# Designing an antibody against a TfoX C-terminal domain

The target is a TfoX C-terminal domain-containing protein from Pseudomonadota.

Target sequence: MRNIGKVSRLWLREIEVYNLNDLKACGAIAAYHMIKSIHPNATLNLLWALEGAILDIDWREIPESRKHELSKQLIP

Starting antibody Fv, numbered sequentially along its heavy (H:) and light (L:) chains: VH: EVQLVESGGGLVQPGGSLKLSCAASGFIFSNFAMHWVRQASGKGLEWVGRIRLEFQNYATAYAASMRGRLTISRDDSKNTAFLQMNSLKSDDTAMYYCVILGPTKLHQWGQGTLVTVSS VL: DIVMTQSPLSLSVTPGEPASISCRSSQSLEDSDGDQLLEWYLQKPGQSPQPLIYLASLRASGVPDRFSGSGSGTDFTLKIIRVEAEDAGTYYCMQRLSQVYTFGQGTRLEIK

Predicted starting complex, target first:
């Protein structure tokens, strides 16, 4: 998966996400929350990496409007 | 504290059936795959099968030796996993464990429940 | 199913001396990202198994640094540089590359 390093791959395996199809089925927000519940030190960079992987772009190229939208979804 | 508690073991005749339960507490049960592992007395560990999460439609996988005789299920609202065993044979006699096989943080084994298949 | 073969199946070691356990798989355990999906476990007498090593070489939480894992592909090794009495038990390798996980047959370590 693009944008996903070794540590993040290990974290994704812990929530049963092994490939891109699993990540798309789970969704970036849900995957981030599940990982955060296990690894409290996970940062928003993980969320950007997951979203970028789903969109098939470099996470640094995610539009700021999309990052803003995702941030709103994190607020209960 | 994280706990897994197996139950439902006991003595059963060859050809019989048995349903094991695994009660979980101390963590978000619905976020983890649940595995079953068995160990016959004085023998090695044998992975039996697992059930995945809701977003994967609770997909299961089973060891080849057990395929066709087992059904793993879960009830996330009750924090419980199940192992239904059918057509039991004497070589299925073993301690059965439910397990979270997390590679880094959450790795947990239950205490096990003994299944004895004997006439 | 991937077959995991351990050797030796039993060994007896004097305290303070090294121990080495081999695990061989019937196929490569390297995934598409280059990770080696091999783990090591210790089952002490009368206890449930506990994790030692994941990803072939990374120590699990709380595992002393005298334990190390190495290897890739089909050949893996667990080493204990100075065996202690508390290390007695049965060691298992396990693969998680496939959807069906498999253990090696175990290696019993006795302390002289």
């Amino acid at each position: 998966m693009r944008n996903i390093g070794k540590v993040s791959r290990l974290w994704l395996r812990e929530i049963e996400v092994y490939n891109l199809n699993d990540l798309k089925a789970c969704g970036a927000i849900a995957a981030y929350h599940m990982i955060k519940s296990i690894h409290p030190n996970a940062t928003l960079n993980l969320l950007w990496a997951l979203e970028g992987a789903i969109l098939d772009i470099d996470w640094r190229e995610i539009p700021e409007s999309r990052k803003h939208e995702l941030s709103k979804q994190l607020i209960p | 504290e994280v706990q897994l508690v197996e139950s439902g073991g006991g003595l059963v005749q060859p050809g019989g059936s048995l349903k094991l339960s695994c009660a979980a507490s101390g963590f978000i049960f619905s976020n983890f795959a649940m595995h079953w592992v068995r160990q016959a007395s004085g023998k090695g560990l044998e992975w039996v099968g697992r059930i995945r999460l809701e977003f994967q439609n609770y997909a299961t996988a089973y060891a080849a030796s057990m395929r066709g005789r087992l059904t793993i299920s879960r009830d996330d609202s009750k924090n419980t996993a199940f192992l239904q065993m059918n057509s039991l044979k004497s070589d299925d006699t073993a301690m059965y464990y439910c397990v979270i096989l997390g590679p880094t943080k959450l790795h947990q084994w239950g205490q096990g429940t003994l299944v004895t298949v004997s006439s | 199913d991937i077959v995991m073969t351990q050797s030796p199946l039993s060994l007896s070691v004097t305290p303070g001396e090294p121990a080495s356990i081999s695990c061989r798989s019937s196929q490569s355990l390297e995934d598409s990202d280059g990770d080696q999906l091999l783990e090591w476990y210790l089952q002490k007498p009368g206890q449930s198994p506990q994790p030692l090593i994941y990803l072939a070489s990374l120590r699990a939480s709380g595992v002393p640094d005298r334990f190390s894992g190495s290897g890739s592909g089909t050949d893996f090794t667990l080493k204990i540089i100075r065996v202690e009495a508390e290390d007695a038990g049965t060691y298992y390798c396990m693969q998680r590359l496939s959807q069906v996980y498999t253990f090696g047959q175990g290696t019993r370590l006795e302390i002289k």

All structures and effects on binding are computed estimates, and none has been tested experimentally.

## The heavy-chain loops

H:F32 rests against the target's I38 (unprefixed residues always belong to the target). What is the net effect on binding of H:F32W? A predicted net loss, so the starting design remains the incumbent, the best so far. The tryptophan keeps I38 and reaches E14, while H:N31 gains a hydrogen bond to S37. These contacts do not explain the loss.

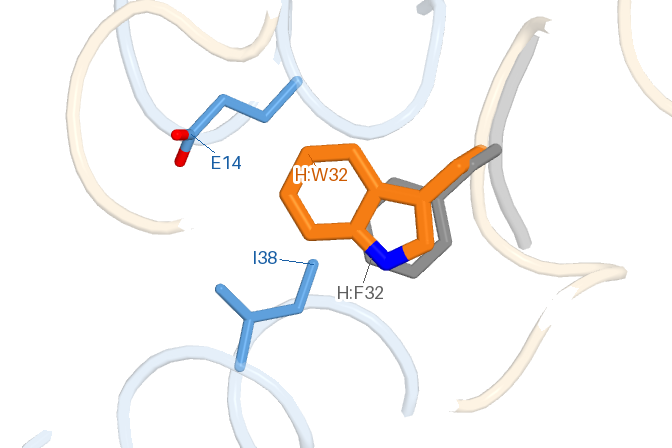
H:F32W near E14 and I38, with the old side chain gray, the new one orange and target residues blue. Only one of the repeated predictions is pictured each time, with dashes for its possible hydrogen bonds; the text counts only contacts that most of the models share.

H:A33 touches E16, H:R52 forms salt bridges with E16 and D22, and H:P103 lies against L10 and E14. Does binding get worse or better with H:A33R + H:R52W + H:P103I? Much worse, the prediction says, and no reliable bound structure emerges. Removing the arginine from an acidic patch may contribute, but the substitutions cannot be judged separately.

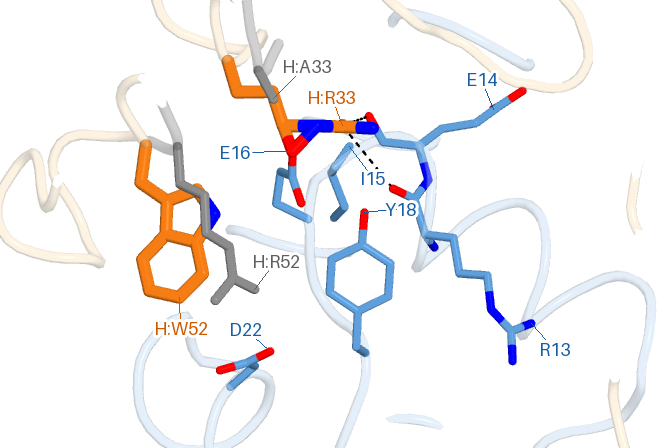
H:A33R and H:R52W beside target residues including E16, Y18 and D22.

H:L53 touches E16, H:K105 meets E14, I38 and H39, and L:D31 pairs with R13. What would you expect H:L53R + H:K105I + L:D31E to do to binding strength? Probably weaken it greatly. The modeled placement is again too uncertain to reveal a cause.

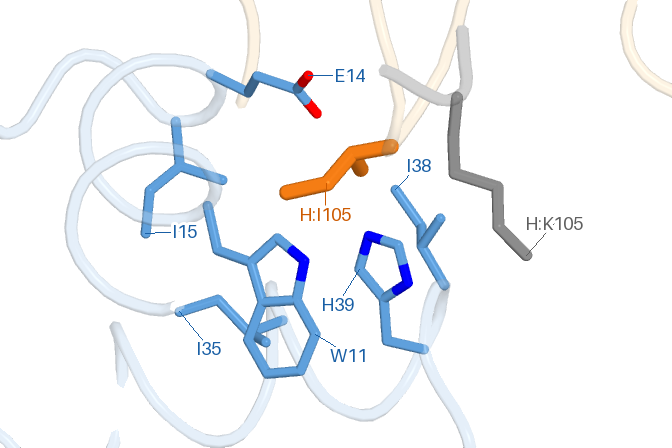
H:K105I near E14, I38 and H39.

H:F55 covers V17, A25 and C26, while L:Y101 only grazes Y18. Does H:F55L + L:Y101M gain or lose affinity? It is predicted to lose affinity. The leucine gives up V17 and the methionine finds no lasting contact. A smaller side chain may cover the patch around A25 less well than a flat ring.

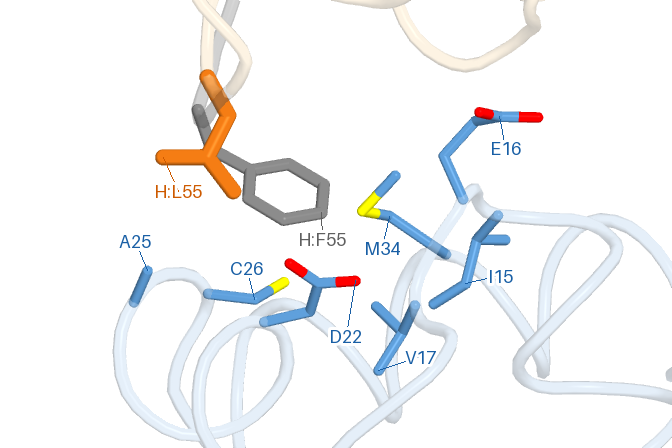
H:F55L near V17, A25 and C26.

## The helix carrying R9, R13 and E14

H:P103 sits on L10 and E14, and L:D33 forms a salt bridge with R9. How does H:P103I + L:D33Y change binding? It boosts predicted binding, and the pair becomes the incumbent. The isoleucine adds R13, while the tyrosine lies against R9 and hydrogen-bonds to the M1 backbone. L:R96 gains a backbone hydrogen bond with R13, although H:R52 loses its links to D22 and the E16 backbone. Arginine offers a long surface for packing as well as a charge, which may suit the new residues.

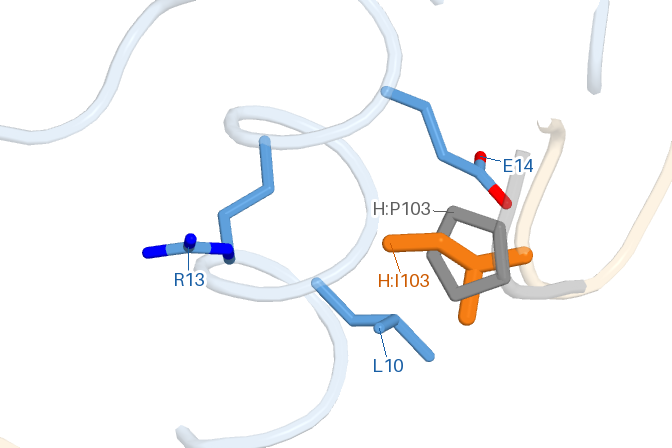
H:P103I beside L10, R13 and E14.

H:G102 has no stable contact, and L:L37 just brushes R13. What is the net effect of H:G102L + L:L37Y? A computed loss in binding. The new leucine meets E14 and the tyrosine meets R13, but L:Y54 leaves L10. The added bulk may shift the fit along the helix.

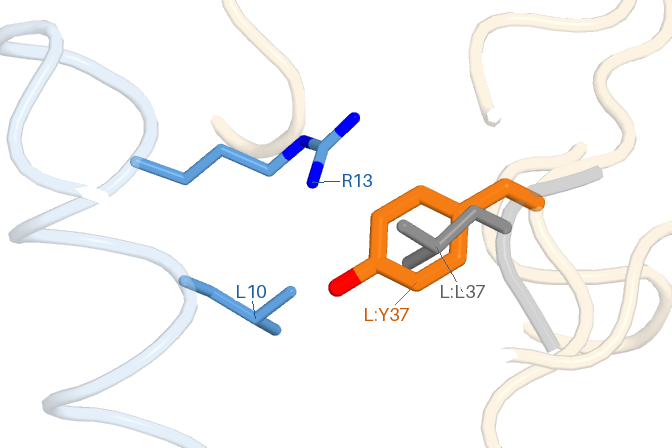
L:L37Y near L10 and R13.

Alongside the marginal contact from L:L37, the backbone of L:R96 hydrogen-bonds to R13. Is binding worse or better with L:L37Y + L:R96E? Worse, most likely. The tyrosine settles against R13 and the glutamate adds a salt bridge to it, but H:I103 loses L10 and E14. An exposed charge pair may not repay that lost packing.

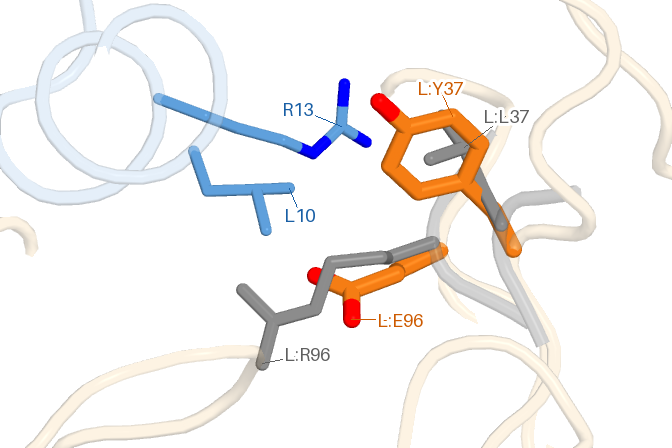
L:R96E and L:L37Y near L10 and R13.

## The surface from E14 to C26

H:F32 touches I38, H:F55 spans V17, D22, A25 and C26, and H:T104 touches L10 and hydrogen-bonds to E14 through both backbone and side chain. What should H:F32W + H:F55Y + H:T104G do to binding? Probably weaken it sharply. No trustworthy complex is predicted. Glycine cannot supply threonine's hydroxyl, though H:F32W was already unfavorable alone.

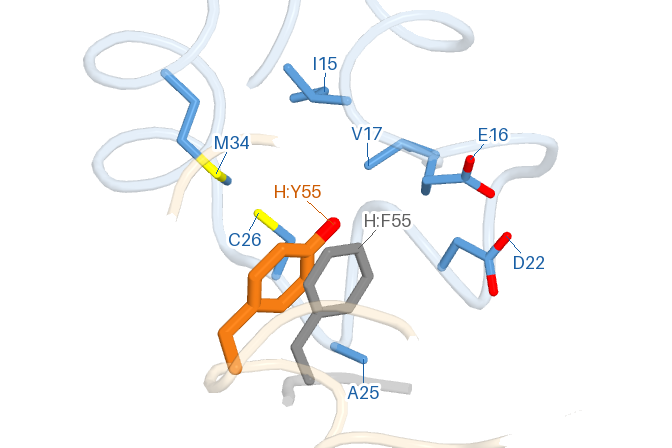
H:F55Y beside target residues including V17, A25 and C26.

H:R52 now touches Y18 and pairs with E16, near the patch under H:F55. Does H:R52Q + H:F55V gain or lose affinity? It loses modeled affinity. Glutamine offers only a hydrogen bond to E16, and valine retains only C26. Both the charge and the broad ring plausibly matter.

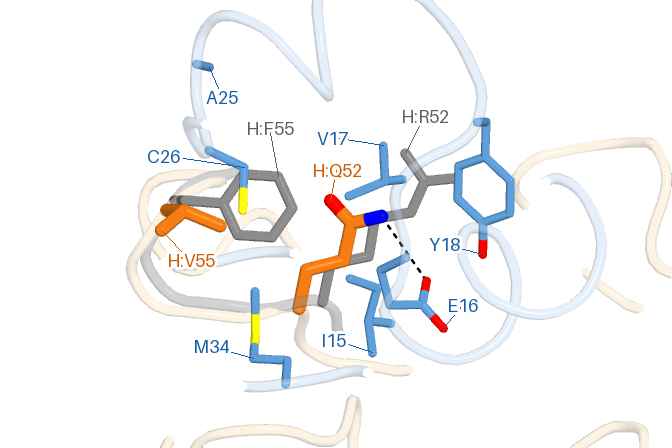
H:F55V and H:R52Q near E16, Y18 and C26.

## Around R13, Y18 and M34

H:N31 touches M34, H:I103 lies along L10, R13 and E14, and L:Y33 meets M1 and R9. How does H:N31F + H:I103W + L:Y33W change binding? It is predicted to boost binding, and all three carry forward. H:F31 adds I38, H:W103 trades L10 for Y18, and L:W33 spreads over M1, I4, R9, R13 and Y18. H:R52 also recovers D22 and the E16 backbone. Large rings suit both nonpolar groups and arginine's flat tip, though this step cannot apportion the credit.

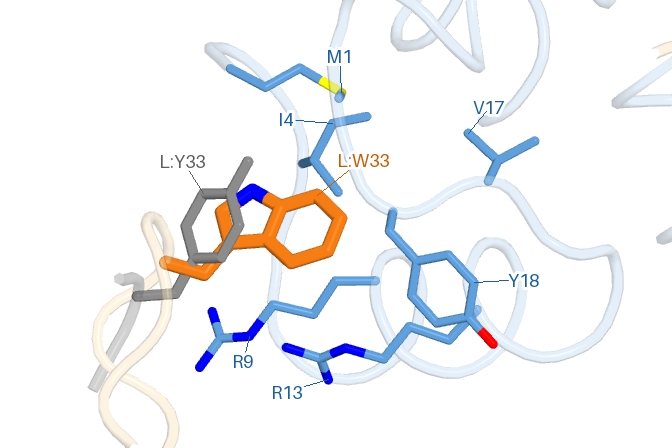
L:Y33W among M1, I4, R9, R13 and Y18.

H:R52 engages E16, Y18 and D22, and H:W103 covers R13, E14 and Y18. What is the net effect of H:R52N + H:W103R? A net loss in predicted binding. The short asparagine scarcely reaches E16, and the new arginine touches only L10 and R13. The lost salt bridges and aromatic packing are both plausible causes.

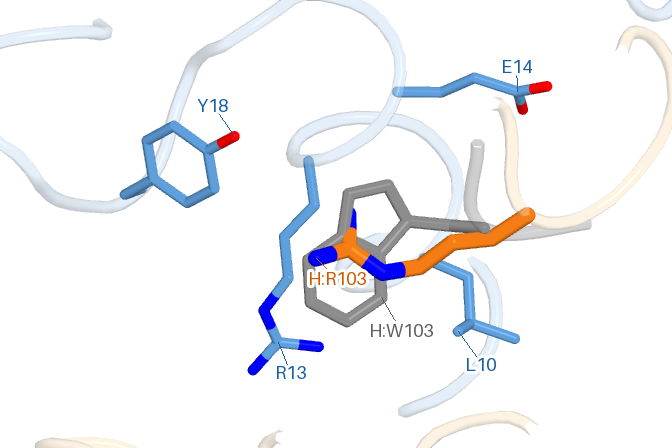
H:W103R near L10, R13, E14 and Y18.

## The backbone around E16

H:Q56 hydrogen-bonds to the E16 backbone. Does binding get worse or better with H:Q56N? Better, most likely, and this becomes the incumbent. Asparagine keeps the bond, while neighboring H:F55 shifts from M34 toward D22. The shorter amide may make the same bond with less flexibility to give up, but the contacts change too little to be sure.

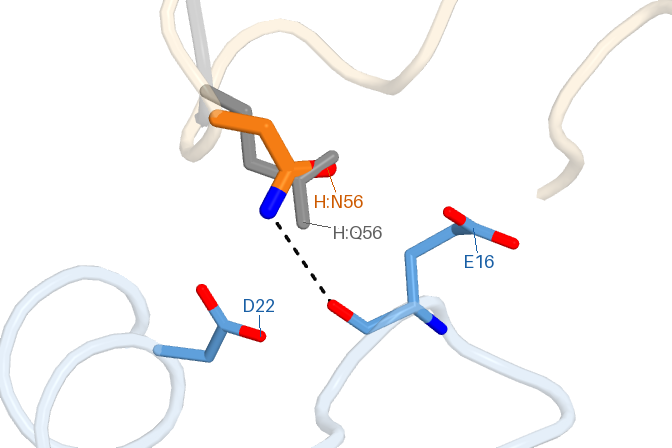
H:Q56N near E16 and D22.

H:F55 now lies across I15, E16, V17, D22, A25 and C26. What would you expect H:F55Y to do to binding? Probably weaken it. The tyrosine hydrogen-bonds to the backbone from I15 to V17, but H:N56 loses its bond to E16 and H:W103 loses E14. Accommodating the hydroxyl seems to cost more than it returns.

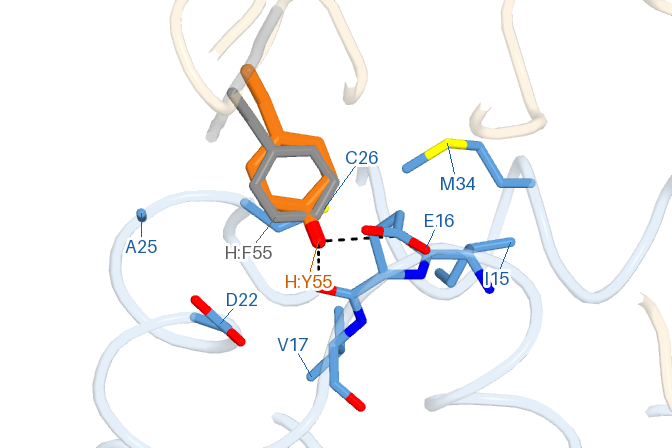
H:F55Y beside I15, E16, V17, A25 and C26.

## The face around M1, R9 and R13

H:F31 touches M34, H:W103 spans L10, R13, E14 and Y18, and L:W33 covers M1, R9 and R13. Does H:F31N + H:W103R + L:W33Y gain or lose affinity? It is expected to lose affinity. The asparagine keeps M34 and the tyrosine keeps M1 and R9. H:R103 makes a backbone hydrogen bond to E14 but brings its positive charge close to R13, a likely source of repulsion.

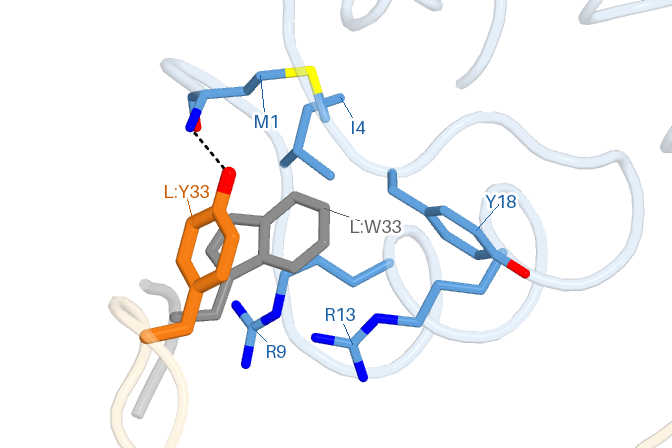
L:W33Y near M1, R9 and R13.

H:F31 and L:W33 still hold M34 and the M1, R9 and R13 cluster, while L:L58 has no regular partner. How does H:F31N + L:W33Y + L:L58E change binding? It leaves predicted binding about as is, and the incumbent stays. H:N31 keeps M34, L:Y33 keeps only R9, and L:E58 forms a salt bridge with K6. This points to H:W103R as the main liability in the previous step, unless the new bridge masks a loss.

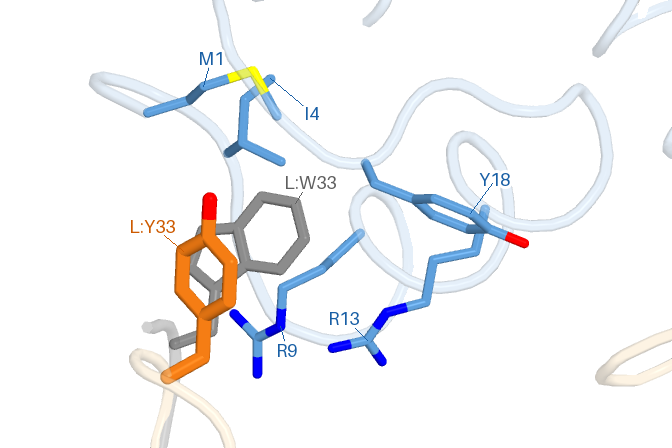
L:W33Y with M1, I4, R9, R13 and Y18.

L:W33 rests on M1, R9 and R13, which L:L37 hardly reaches. What is the net effect of L:W33Y + L:L37Y? Essentially none in the prediction, so neither is kept. L:Y33 holds M1 and R9 but releases R13, while L:Y37 hydrogen-bonds to R13 and touches Y18. One ring may take over what the other gives up.

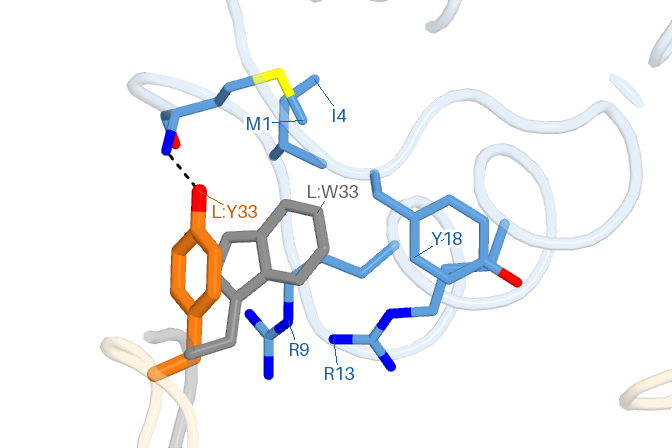
L:W33Y beside target residues including R13 and Y18.

## The acidic and basic patches

H:F55 covers its patch between I15 and C26, L:D35 forms salt bridges with R9 and R13, and L:L37 skims R13. Is binding worse or better with H:F55I + L:D35G + L:L37V? Far worse, most likely. Isoleucine keeps only C26, glycine and valine hardly meet R13, and H:R52 loses its bridges to E16 and D22. Losing charge pairs on both chains along with the ring's packing could explain the size of the drop.

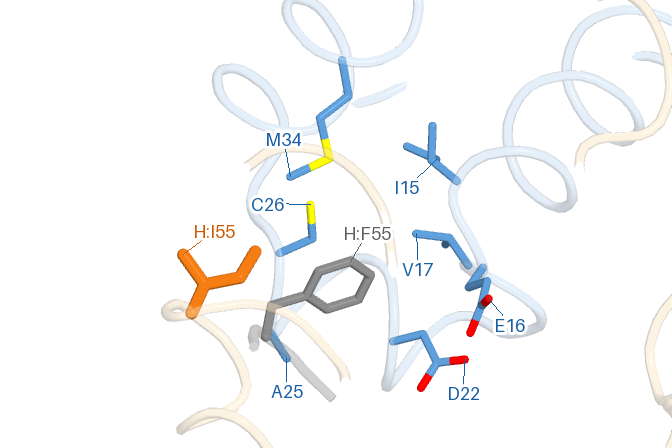
H:F55I near V17, D22, A25 and C26.

H:I28 sits at the fringe by S37, and H:L53 touches E16. What should H:I28L + H:L53Y do to binding? Probably weaken it. H:L28 stays peripheral, while the tyrosine reaches M34 and hydrogen-bonds to the I15 backbone. E16 gains a bond from H:H35 but loses its salt bridge with H:R52 and its packing with H:A33 and H:F55, suggesting that the larger ring disturbs this site.

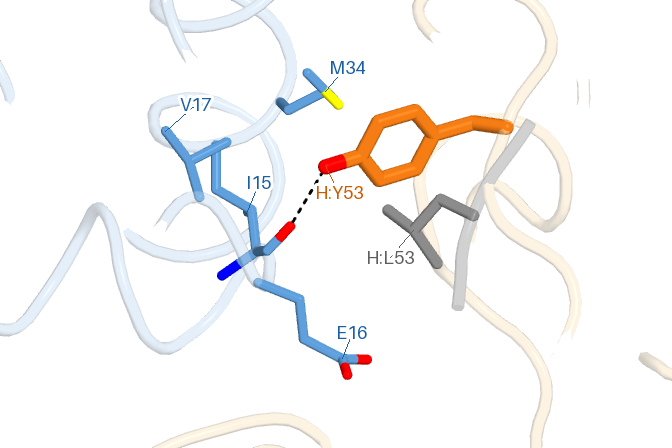
H:L53Y near I15, E16 and M34.

## The whole interface

The best design carries H:N31F + H:Q56N + H:P103W + L:D33W relative to the start. It is predicted to bind far better, with a confidently modeled interface.

Its sequence: VH: EVQLVESGGGLVQPGGSLKLSCAASGFIFSFFAMHWVRQASGKGLEWVGRIRLEFNNYATAYAASMRGRLTISRDDSKNTAFLQMNSLKSDDTAMYYCVILGWTKLHQWGQGTLVTVSS VL: DIVMTQSPLSLSVTPGEPASISCRSSQSLEDSWGDQLLEWYLQKPGQSPQPLIYLASLRASGVPDRFSGSGSGTDFTLKIIRVEAEDAGTYYCMQRLSQVYTFGQGTRLEIK

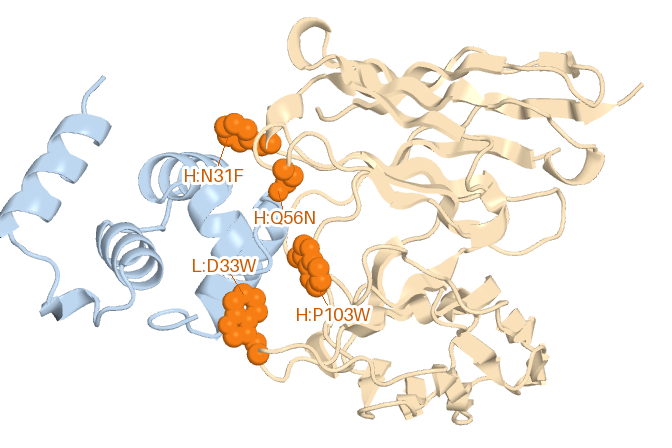
The final complex, with the target pale blue, the binder pale orange and side chains that differ from the start as orange spheres.

The predictions favor complementary charges flanked by aromatic packing. The acidic E16 and D22 suit H:R52, while the basic R9 and R13 suit L:D31 and L:D35. H:T104 and H:K105 supply hydrogen bonds to E14, and the short amide of H:N56 is preferred to glutamine at the E16 backbone.

Among the rings, the models favor phenylalanine at H:55 over V17, A25 and C26, phenylalanine at H:32 against I38, and tryptophan at H:103 across L10, R13, E14 and Y18. Tryptophan at L:33 suits M1, R9 and R13, though tyrosine there and asparagine at H:31 are tolerated in some combinations.

The predictions discourage a hydroxyl at H:55, a larger ring at H:32, and new contacts that displace established ones. Smaller aliphatic residues at H:55, arginine at H:103 and the removal of H:R52 or L:D35 also look best avoided, although each appears only alongside other substitutions.